# Fitting a nanobody to the helices of a DUF3284 protein

A surface that mixes greasy and charged side chains asks two things of a binder. It must cover the hydrophobic patches, and it must compensate every polar group it pulls out of water. This site, on a DUF3284 domain-containing protein from Erysipelotrichaceae, is such a mixture: helices set leucine, isoleucine and phenylalanine among acids and amides, beside a lysine-rich strand and loop.

Target sequence: MEITKLLRGKKETCYHIFIESVLADINANSEDGKVYTETDLHPGFTYYKKLQTKMGKAGRVKVELAQLVPNEVYVAKFYSAQGVNTVSYHLEDEDDDLFGITYSEDFVSDKTSKNLNFSLMSKLYARSSKKKMNLMLNQLQALVDSQE

The starting binder, a 125-residue nanobody: QVQLQESGGGLVQAGGSLRLSCAASGRTSLLLAMGWFRKAPGKEREFVAAIDAPLGTIYYADSVKGRFAFSRDNAKNTVYLQMNSLKPEDTAVYYCVAMVLLGGDPRDQDSYIYWGQGTQVTVSS

Structure prediction before any mutation:
């Protein structure tokens, strides 16, 4: 599922927001005491995070930064027992202080729909909903505005 | 990263009021939500109230609607929870929380990577 929108501001500001957001997540989940910075990130970088389900059971997810093309492409993959979710952002310059953003989600699993844990999936993958995608893009517009 | 400092907890009689405060410091420019969860003995953590920081939308758990009022001071990166008409079942440790993950749900505890140390609220009958 995919959505494309025009946002006000610079695509560089938007890309920086992606990087700072993922660094916060990496550092919150770091077990080695190291504070990661942007220079530590590269395509293929991985980290693990824990998600708690009902009754405190933990699900472990591997996160991979599959593509990092500065100011143009940000792709993350989420590996869980449910399958692999891919989240993609593509940024393009536009005229007059605008940039285009294409947000896409994809999910691949060898499980049937009756075997999927949709409660866990909704925590990892924003589940293809135009309402959730539009809300996230509105949040992103507000963040870009606040940092320019 | 982001540090959260809660204050305002304490002991109060049923029907009374308390006001919780939580100040965020550090790299607060990426905050997408701030809010409160609570943990009572023998119960799971539960959502209390939160704000979508960029958009200003406030969410309440059904159990506290009409009794609790959430507010914020943007200049201080501080949120408040005014708790009125307190009941013994409101007794819990209250945790301030902050979210930086795009696409997170302000009502879901797993969307929050920053947690305060908690402040005890005790409502006597």
């Amino acid at each position: 599922m995919e959505i494309t929108k025009l946002l006000r501001g610079k695509k560089e500001t938007c890309y920086h927001i992606f990087i700072e957001s993922v660094l916060a997540d990496i550092n919150a989940n770091s077990e080695d005491g190291k504070v990661y910075t942007e220079t530590d990130l590269h395509p293929g970088f991985t980290y693990y995070k824990k998600l708690q389900t009902k009754m405190g059971k933990a699900g472990r997810v591997k996160v991979e930064l599959a593509q990092l093309v500065p100011n143009e492409v940000y792709v993350a993959k989420f590996y869980s027992a449910q399958g692999v979710n891919t989240v993609s952002y593509h940024l393009e310059d536009e005229d007059d202080d605008l940039f285009g953003i294409t947000y896409s989600e994809d999910f691949v699993s060898d499980k049937t729909s009756k075997n999927l844990n949709f409660s866990l999936m909704s925590k990892l993958y924003a589940r293809s909903s135009k309402k959730k995608m539009n809300l996230m893009l509105n949040q992103l517009q507000a963040l870009v505005d606040s940092q320019e | 990263q982001v540090q959260l400092q809660e204050s305002g907890g304490g002991l109060v009689q049923a029907g009374g009021s308390l006001r919780l405060s939580c100040a965020a410091s550090g790299r607060t420019s990426l905050l997408l939500a701030m809010g409160w969860f609570r943990k009572a003995p023998g119960k799971e953590r539960e959502f209390v109230a939160a704000i979508d920081a960029p958009l200003g939308t406030i969410y309440y758990a059904d159990s506290v609607k009409g009794r609790f009022a959430f507010s914020r001071d943007n200049a201080k990166n501080t949120v408040y929870l005014q708790m009125n008409s307190l009941k013994p079942e409101d007794t819990a440790v209250y945790y301030c929380v902050a979210m930086v993950l795009l696409g997170g749900d302000p009502r879901d505890q797993d969307s929050y990577i920053y947690w305060g140390q908690g402040t005890q609220v005790t409502v006597s009958s």

Positions are numbered sequentially along each chain, without an antibody numbering scheme. All structures and outcomes here come from a structure prediction model, and real binding may differ.

At the start, the binder's CDR1 loop lies against target I17, E20 and L143, and CDR2 meets target N138, Q139 and L143. CDR3 stretches from target F18, S21 and D25 across to L51, Q52 and K123. Each candidate is built on the best design so far and compared with it.

## L to I at position 31

Changing L to I at position 31, in CDR1, reduces predicted binding. The leucine only grazes target L143, yet with isoleucine the model cannot place the binder reliably. So light a contact hardly explains this, though branching closer to the backbone may disturb the loop. Leucine stays.

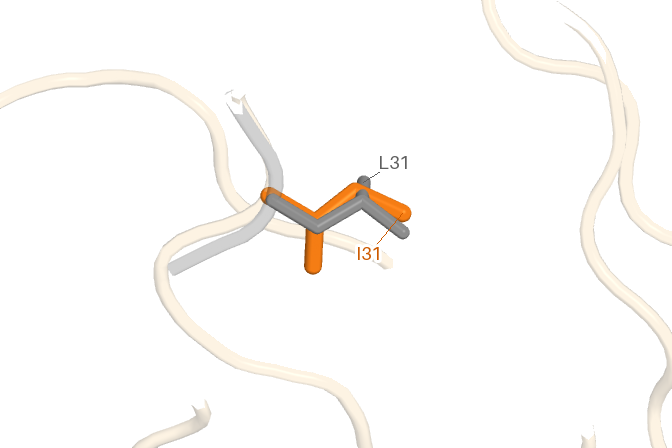
L to I at binder position 31, with the old side chain gray and the new one orange; target residues, blue in these close-ups, are too distant to appear. These views use one predicted model apiece and draw its polar contacts as dashes; only those that persist from model to model count as bonds in the text.

## D to E at position 110

With D to E at position 110, in CDR3, predicted affinity is lower. The aspartate rests against target L51, Q52 and K123, hydrogen bonding to the Q52 backbone and forming a salt bridge with K123. Glutamate merely brushes target Q52 and T53, and binder D108 loses its own bridge to K123. The charge is the same, so the extra carbon probably spoils the fit, and the swap is dropped.

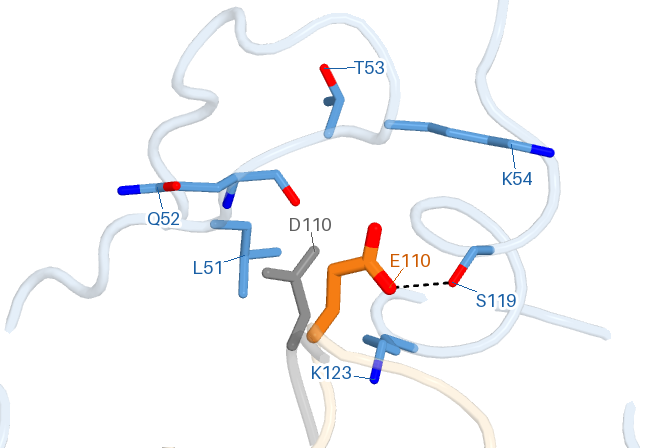
D to E at binder position 110, with target L51, Q52, T53 and K123.

## D to N at position 110

A swap of D to N at position 110 improves predicted binding. Asparagine keeps the contact with target L51 and the hydrogen bond to the Q52 backbone, while neither it nor binder D108 bridges to target K123. Elsewhere, binder L30 gains target Q147, binder L102 gains M136 and binder I113 gains D25.

Length and hydrogen bonding seem to matter more here than charge, perhaps because a neutral amide is easier to pull out of water. This becomes the best design so far.

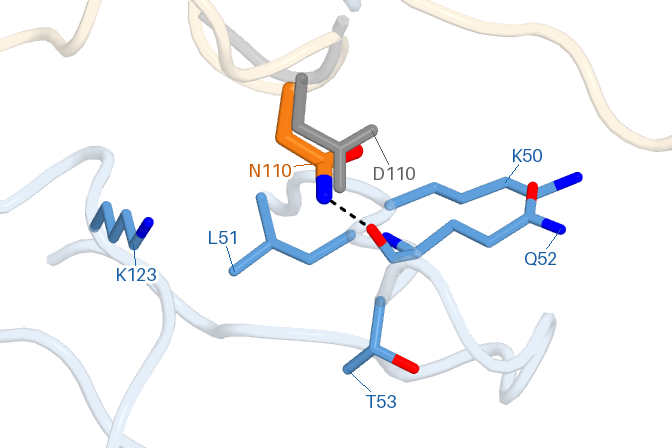
D to N at binder position 110, with target L51, Q52 and K123.

## R to P at position 107

The candidate with R to P at position 107 is predicted to bind much worse. This CDR3 arginine has no lasting contact with the target, but proline leaves the model without a dependable complex. Proline restricts the backbone and removes its NH donor, which may distort the loop. Arginine is kept.

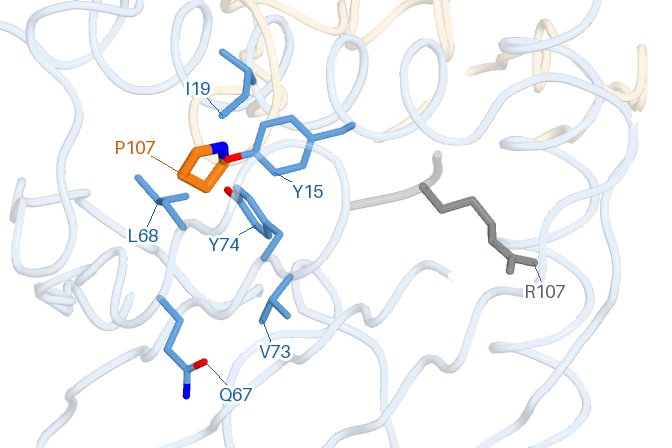
R to P at binder position 107, laid onto the earlier design's pose, with target Y15, I19, Q67 and L68.

## L to R at position 30

Swapping L to R at position 30, in CDR1, lowers predicted affinity sharply. Leucine spans target I17, E20 and Q147. Arginine forms a salt bridge with E20 but gives up I17 and Q147, and binder I113 leaves target D25. Even with a new backbone hydrogen bond from binder L102 to target S21, the ion pair appears a poor trade for leucine's broader packing. The swap is set aside.

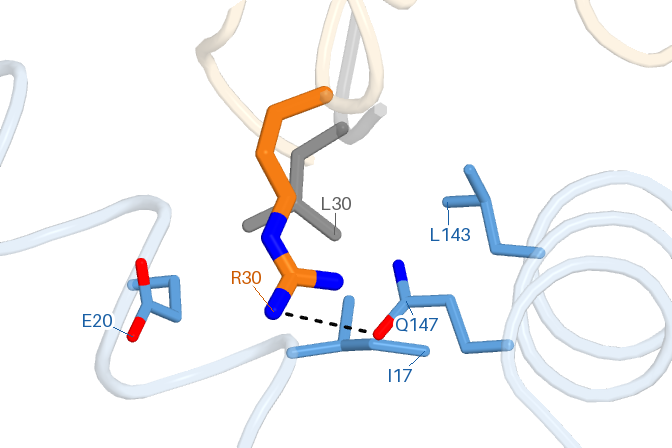
L to R at binder position 30, with target I17, E20, L143 and Q147.

## Y to D at position 114

For Y to D at position 114, predicted binding is greatly reduced. The tyrosine, at the end of CDR3, only skims target A24, and with aspartate no reliable arrangement emerges. The ring may support the base of the loop, although the target contacts cannot show that. Tyrosine remains.

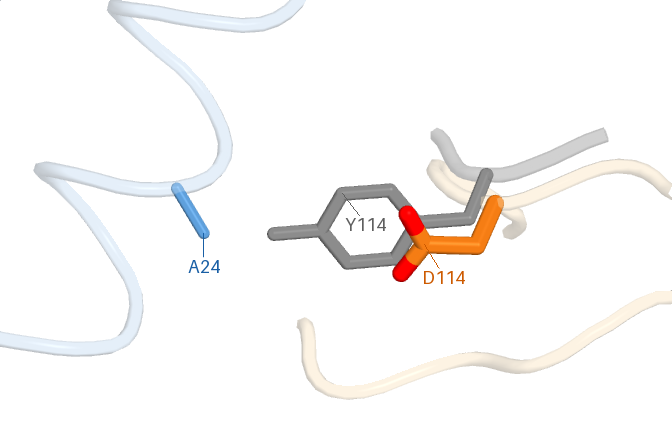
Y to D at binder position 114, with target A24.

## L to E at position 101 and G to S at position 103

Together, L to E at position 101 and G to S at position 103 give much lower predicted affinity. In CDR3, the leucine lies against target S21 and D25, whereas glutamate pairs with target K49. The serine hydrogen bonds to target Y89 and Y103, where glycine made only glancing contacts.

Meanwhile binder L30 loses target I17 and Q147, and binder L102 loses target M136. The new polar bonds apparently fail to repay the lost packing, though neither swap can be blamed alone. Both are dropped.

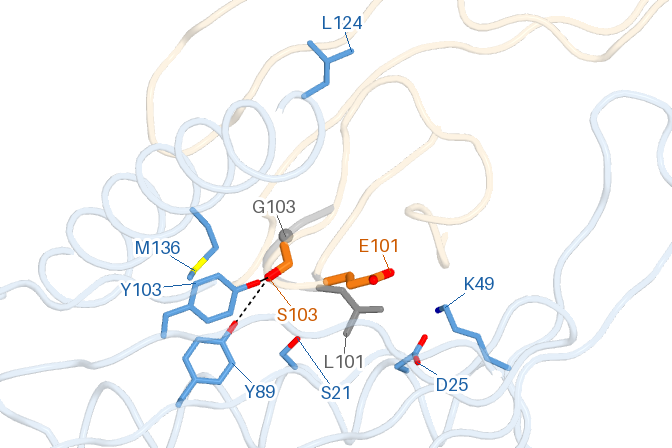
L to E at binder position 101 and G to S at position 103, with target S21, D25, K49, Y89 and Y103.

## S to L at position 111

With S to L at position 111, in CDR3, the design is predicted to bind worse. Leucine reaches target L124, where serine had no regular partner. However, binder V100 loses its backbone hydrogen bond to target S21 and binder L30 leaves target Q147, while binder G103 gains a backbone bond to target Q139. The added hydrophobic contact may pull the binder out of register, so serine stays.

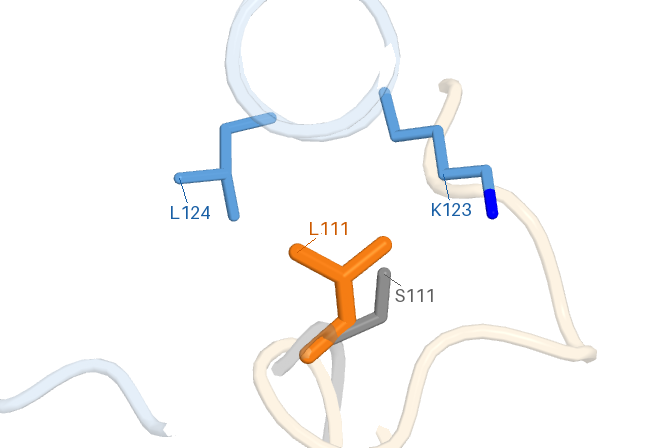
S to L at binder position 111, with target K123 and L124.

## S to T at position 29 and L to N at position 55

Predicted binding is reduced by S to T at position 29 combined with L to N at position 55. In CDR1, the serine's backbone hydrogen bond to target Q147 gives way to faint contacts. In CDR2, asparagine abandons the leucine's seat on target N138 and Q139, and binder D52 loses its hydrogen bond to Q139. Either loss could be responsible, and neither swap is kept.

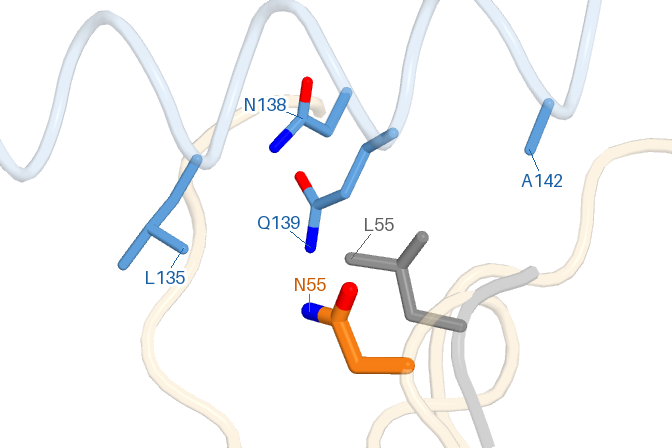
L to N at binder position 55, with target L135, N138, Q139 and A142.

## L to T at position 30 and P to S at position 54

Pairing L to T at position 30 with P to S at position 54 reduces predicted binding heavily. The leucine covered target I17, E20 and Q147, and the CDR2 proline sat against target L143. With smaller, more polar residues at both places, the model finds no convincing complex. Lost hydrophobic cover is a plausible cause, but the two effects cannot be separated. The pair is discarded.

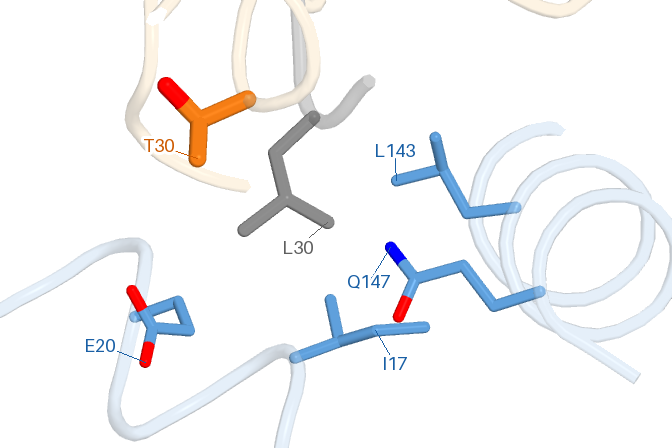
L to T at binder position 30, with target I17, E20, L143 and Q147.

## L to D at position 55

On its own, L to D at position 55 lowers predicted affinity. Like asparagine, aspartate fails to hold target N138 and Q139, and binder D52 no longer nestles against Q139. Binder D108 regains its salt bridge with target K123, but other contacts slip. Leucine, which stays, probably suits this spot because even amide side chains offer carbon stems to lean on.

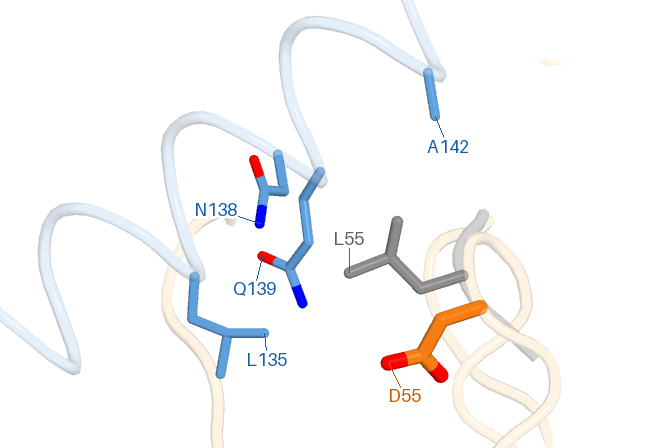
L to D at binder position 55, with target L135, N138, Q139 and A142.

## A to V at position 53 and G to Q at position 104

The candidate with A to V at position 53 and G to Q at position 104 is predicted to bind better. Neither position, in CDR2 and CDR3 respectively, touches the target consistently before or after. Binder L30 shifts from target Q147 to L143, and binder I113 leaves target D25. These changes do not clearly explain the gain, which may come from loop shape. Both swaps enter the best design so far.

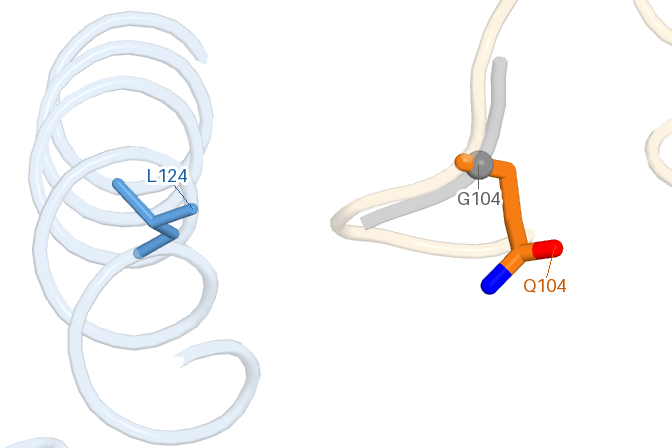
G to Q at binder position 104, with target L124.

## L to Y at position 32 and N to D at position 110

Combining L to Y at position 32 with N to D at position 110 makes predicted affinity far lower. The CDR1 tyrosine touches target L143 as leucine did, and binder D110 and D108 restore the salt bridges to target K123. Yet binder L30 loses target I17 and L143, and binder L55 loses target N138. The bulkier ring may crowd its neighbors, but aspartate was already less favorable than asparagine, so the blame may be shared. Neither swap is retained.

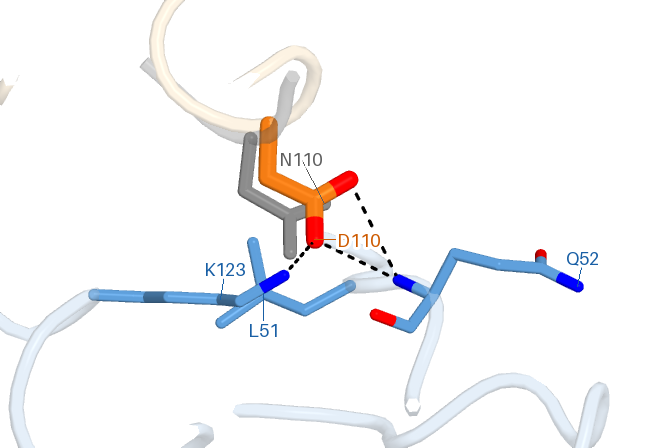
N to D at binder position 110, with target L51, Q52 and K123.

## P to I at position 106

Predicted binding is improved by P to I at position 106. Neither residue at this CDR3 position makes a persistent target contact. Binder L30 recovers target Q147 while binder L32 leaves target L143, an exchange that explains little. Removing proline's constraint may let the loop settle more comfortably. Isoleucine joins the best design so far.

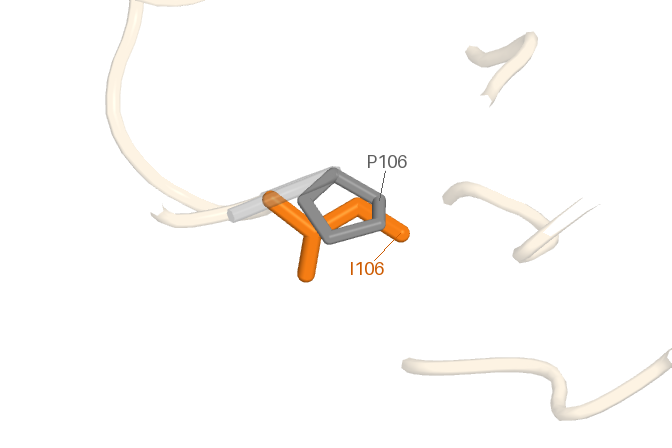
P to I at binder position 106, with no target residue near enough to draw.

## Q to G at position 104 and N to D at position 110

With Q to G at position 104 and N to D at position 110, the candidate is predicted to bind worse. Position 104 still has no regular target partner. The salt bridges from binder D110 and D108 to target K123 return, while binder L101 loses target S21 and framework residue E44 loses target K54. This fits the earlier preference for asparagine, although glycine may contribute. Q104 and N110 stay in the binder.

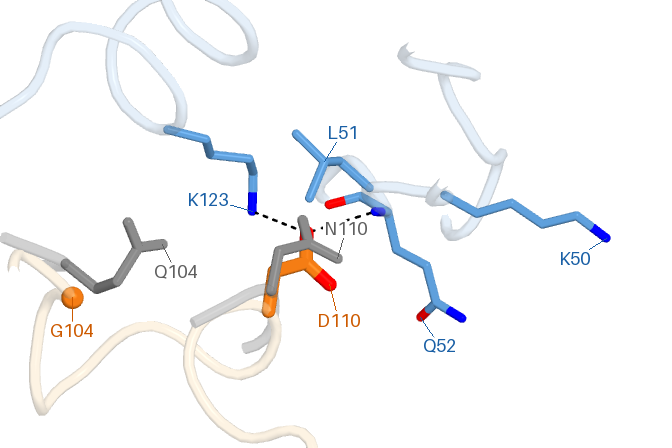
Q to G at binder position 104 and N to D at position 110, with target K50, L51, Q52 and K123.

## L to W at position 101 and G to N at position 103

After L to W at position 101 and G to N at position 103, predicted binding is essentially unchanged. The binder shifts, and tryptophan trades the leucine's contacts with target S21 and D25 for a largely hydrophobic patch that includes I17, F18, Y89, M136, L140 and L143. Asparagine only brushes target K49 and L124.

Binder L102 loses target F18, and binder V100 loses its hydrogen bond to target S21. The ring seems to take over ground its neighbors held, for no net gain, and the pair is not adopted.

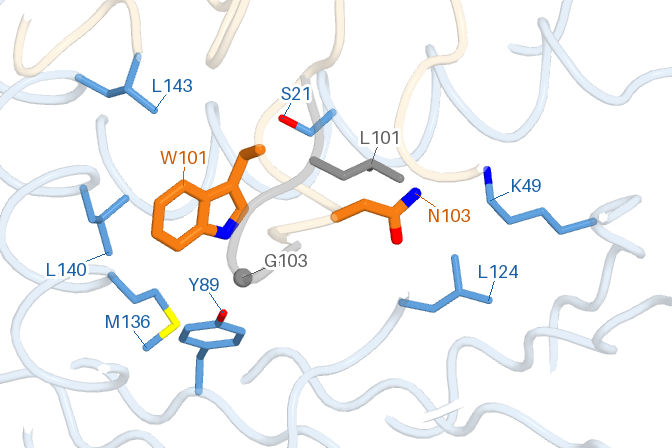
L to W at binder position 101 and G to N at position 103, with target S21, Y89, M136, L140 and L143.

## The resulting design

The best design overall carries A to V at position 53, G to Q at position 104, P to I at position 106 and D to N at position 110. It is predicted to bind far better than the starting nanobody, and its interface is modelled with confidence.

Its sequence: QVQLQESGGGLVQAGGSLRLSCAASGRTSLLLAMGWFRKAPGKEREFVAAIDVPLGTIYYADSVKGRFAFSRDNAKNTVYLQMNSLKPEDTAVYYCVAMVLLGQDIRDQNSYIYWGQGTQVTVSS

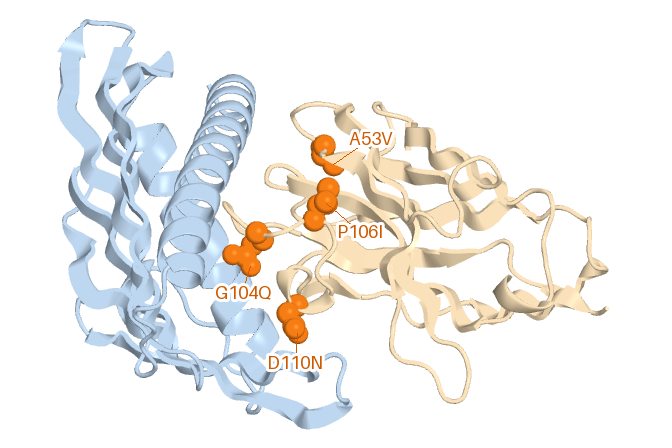
The whole final complex, with the target pale blue, the binder pale orange and side chains that differ from the start as orange spheres.

## What this target wants

The predictions favor hydrophobic cover over the target's helices. Binder L30 lies across target E20, L143 and Q147, and binder L55 against N138 and Q139. In CDR3, L101 meets target S21 and D25, L102 covers F18, M136 and L140, and I113 covers A24 and A28. Tryptophan at binder position 101 is tolerated alongside asparagine at 103, in a shifted pose.

Hydrogen bonds accompany this packing: the backbones of binder S29 and V100 bond to target Q147 and S21, and binder D52 bonds to target Q139. Binder Q109 and N110 hold the backbone of target Q52, and position 110 does best with a short, neutral amide.

The predictions argue against trading leucine packing for polar or charged groups, and against chasing salt bridges to target E20, K49 or K123. Binder residues with little target contact matter too, probably through loop shape. The modelled preference is for keeping L31, R107, S111 and Y114, with isoleucine at 106 and the pairing of V53 with Q104.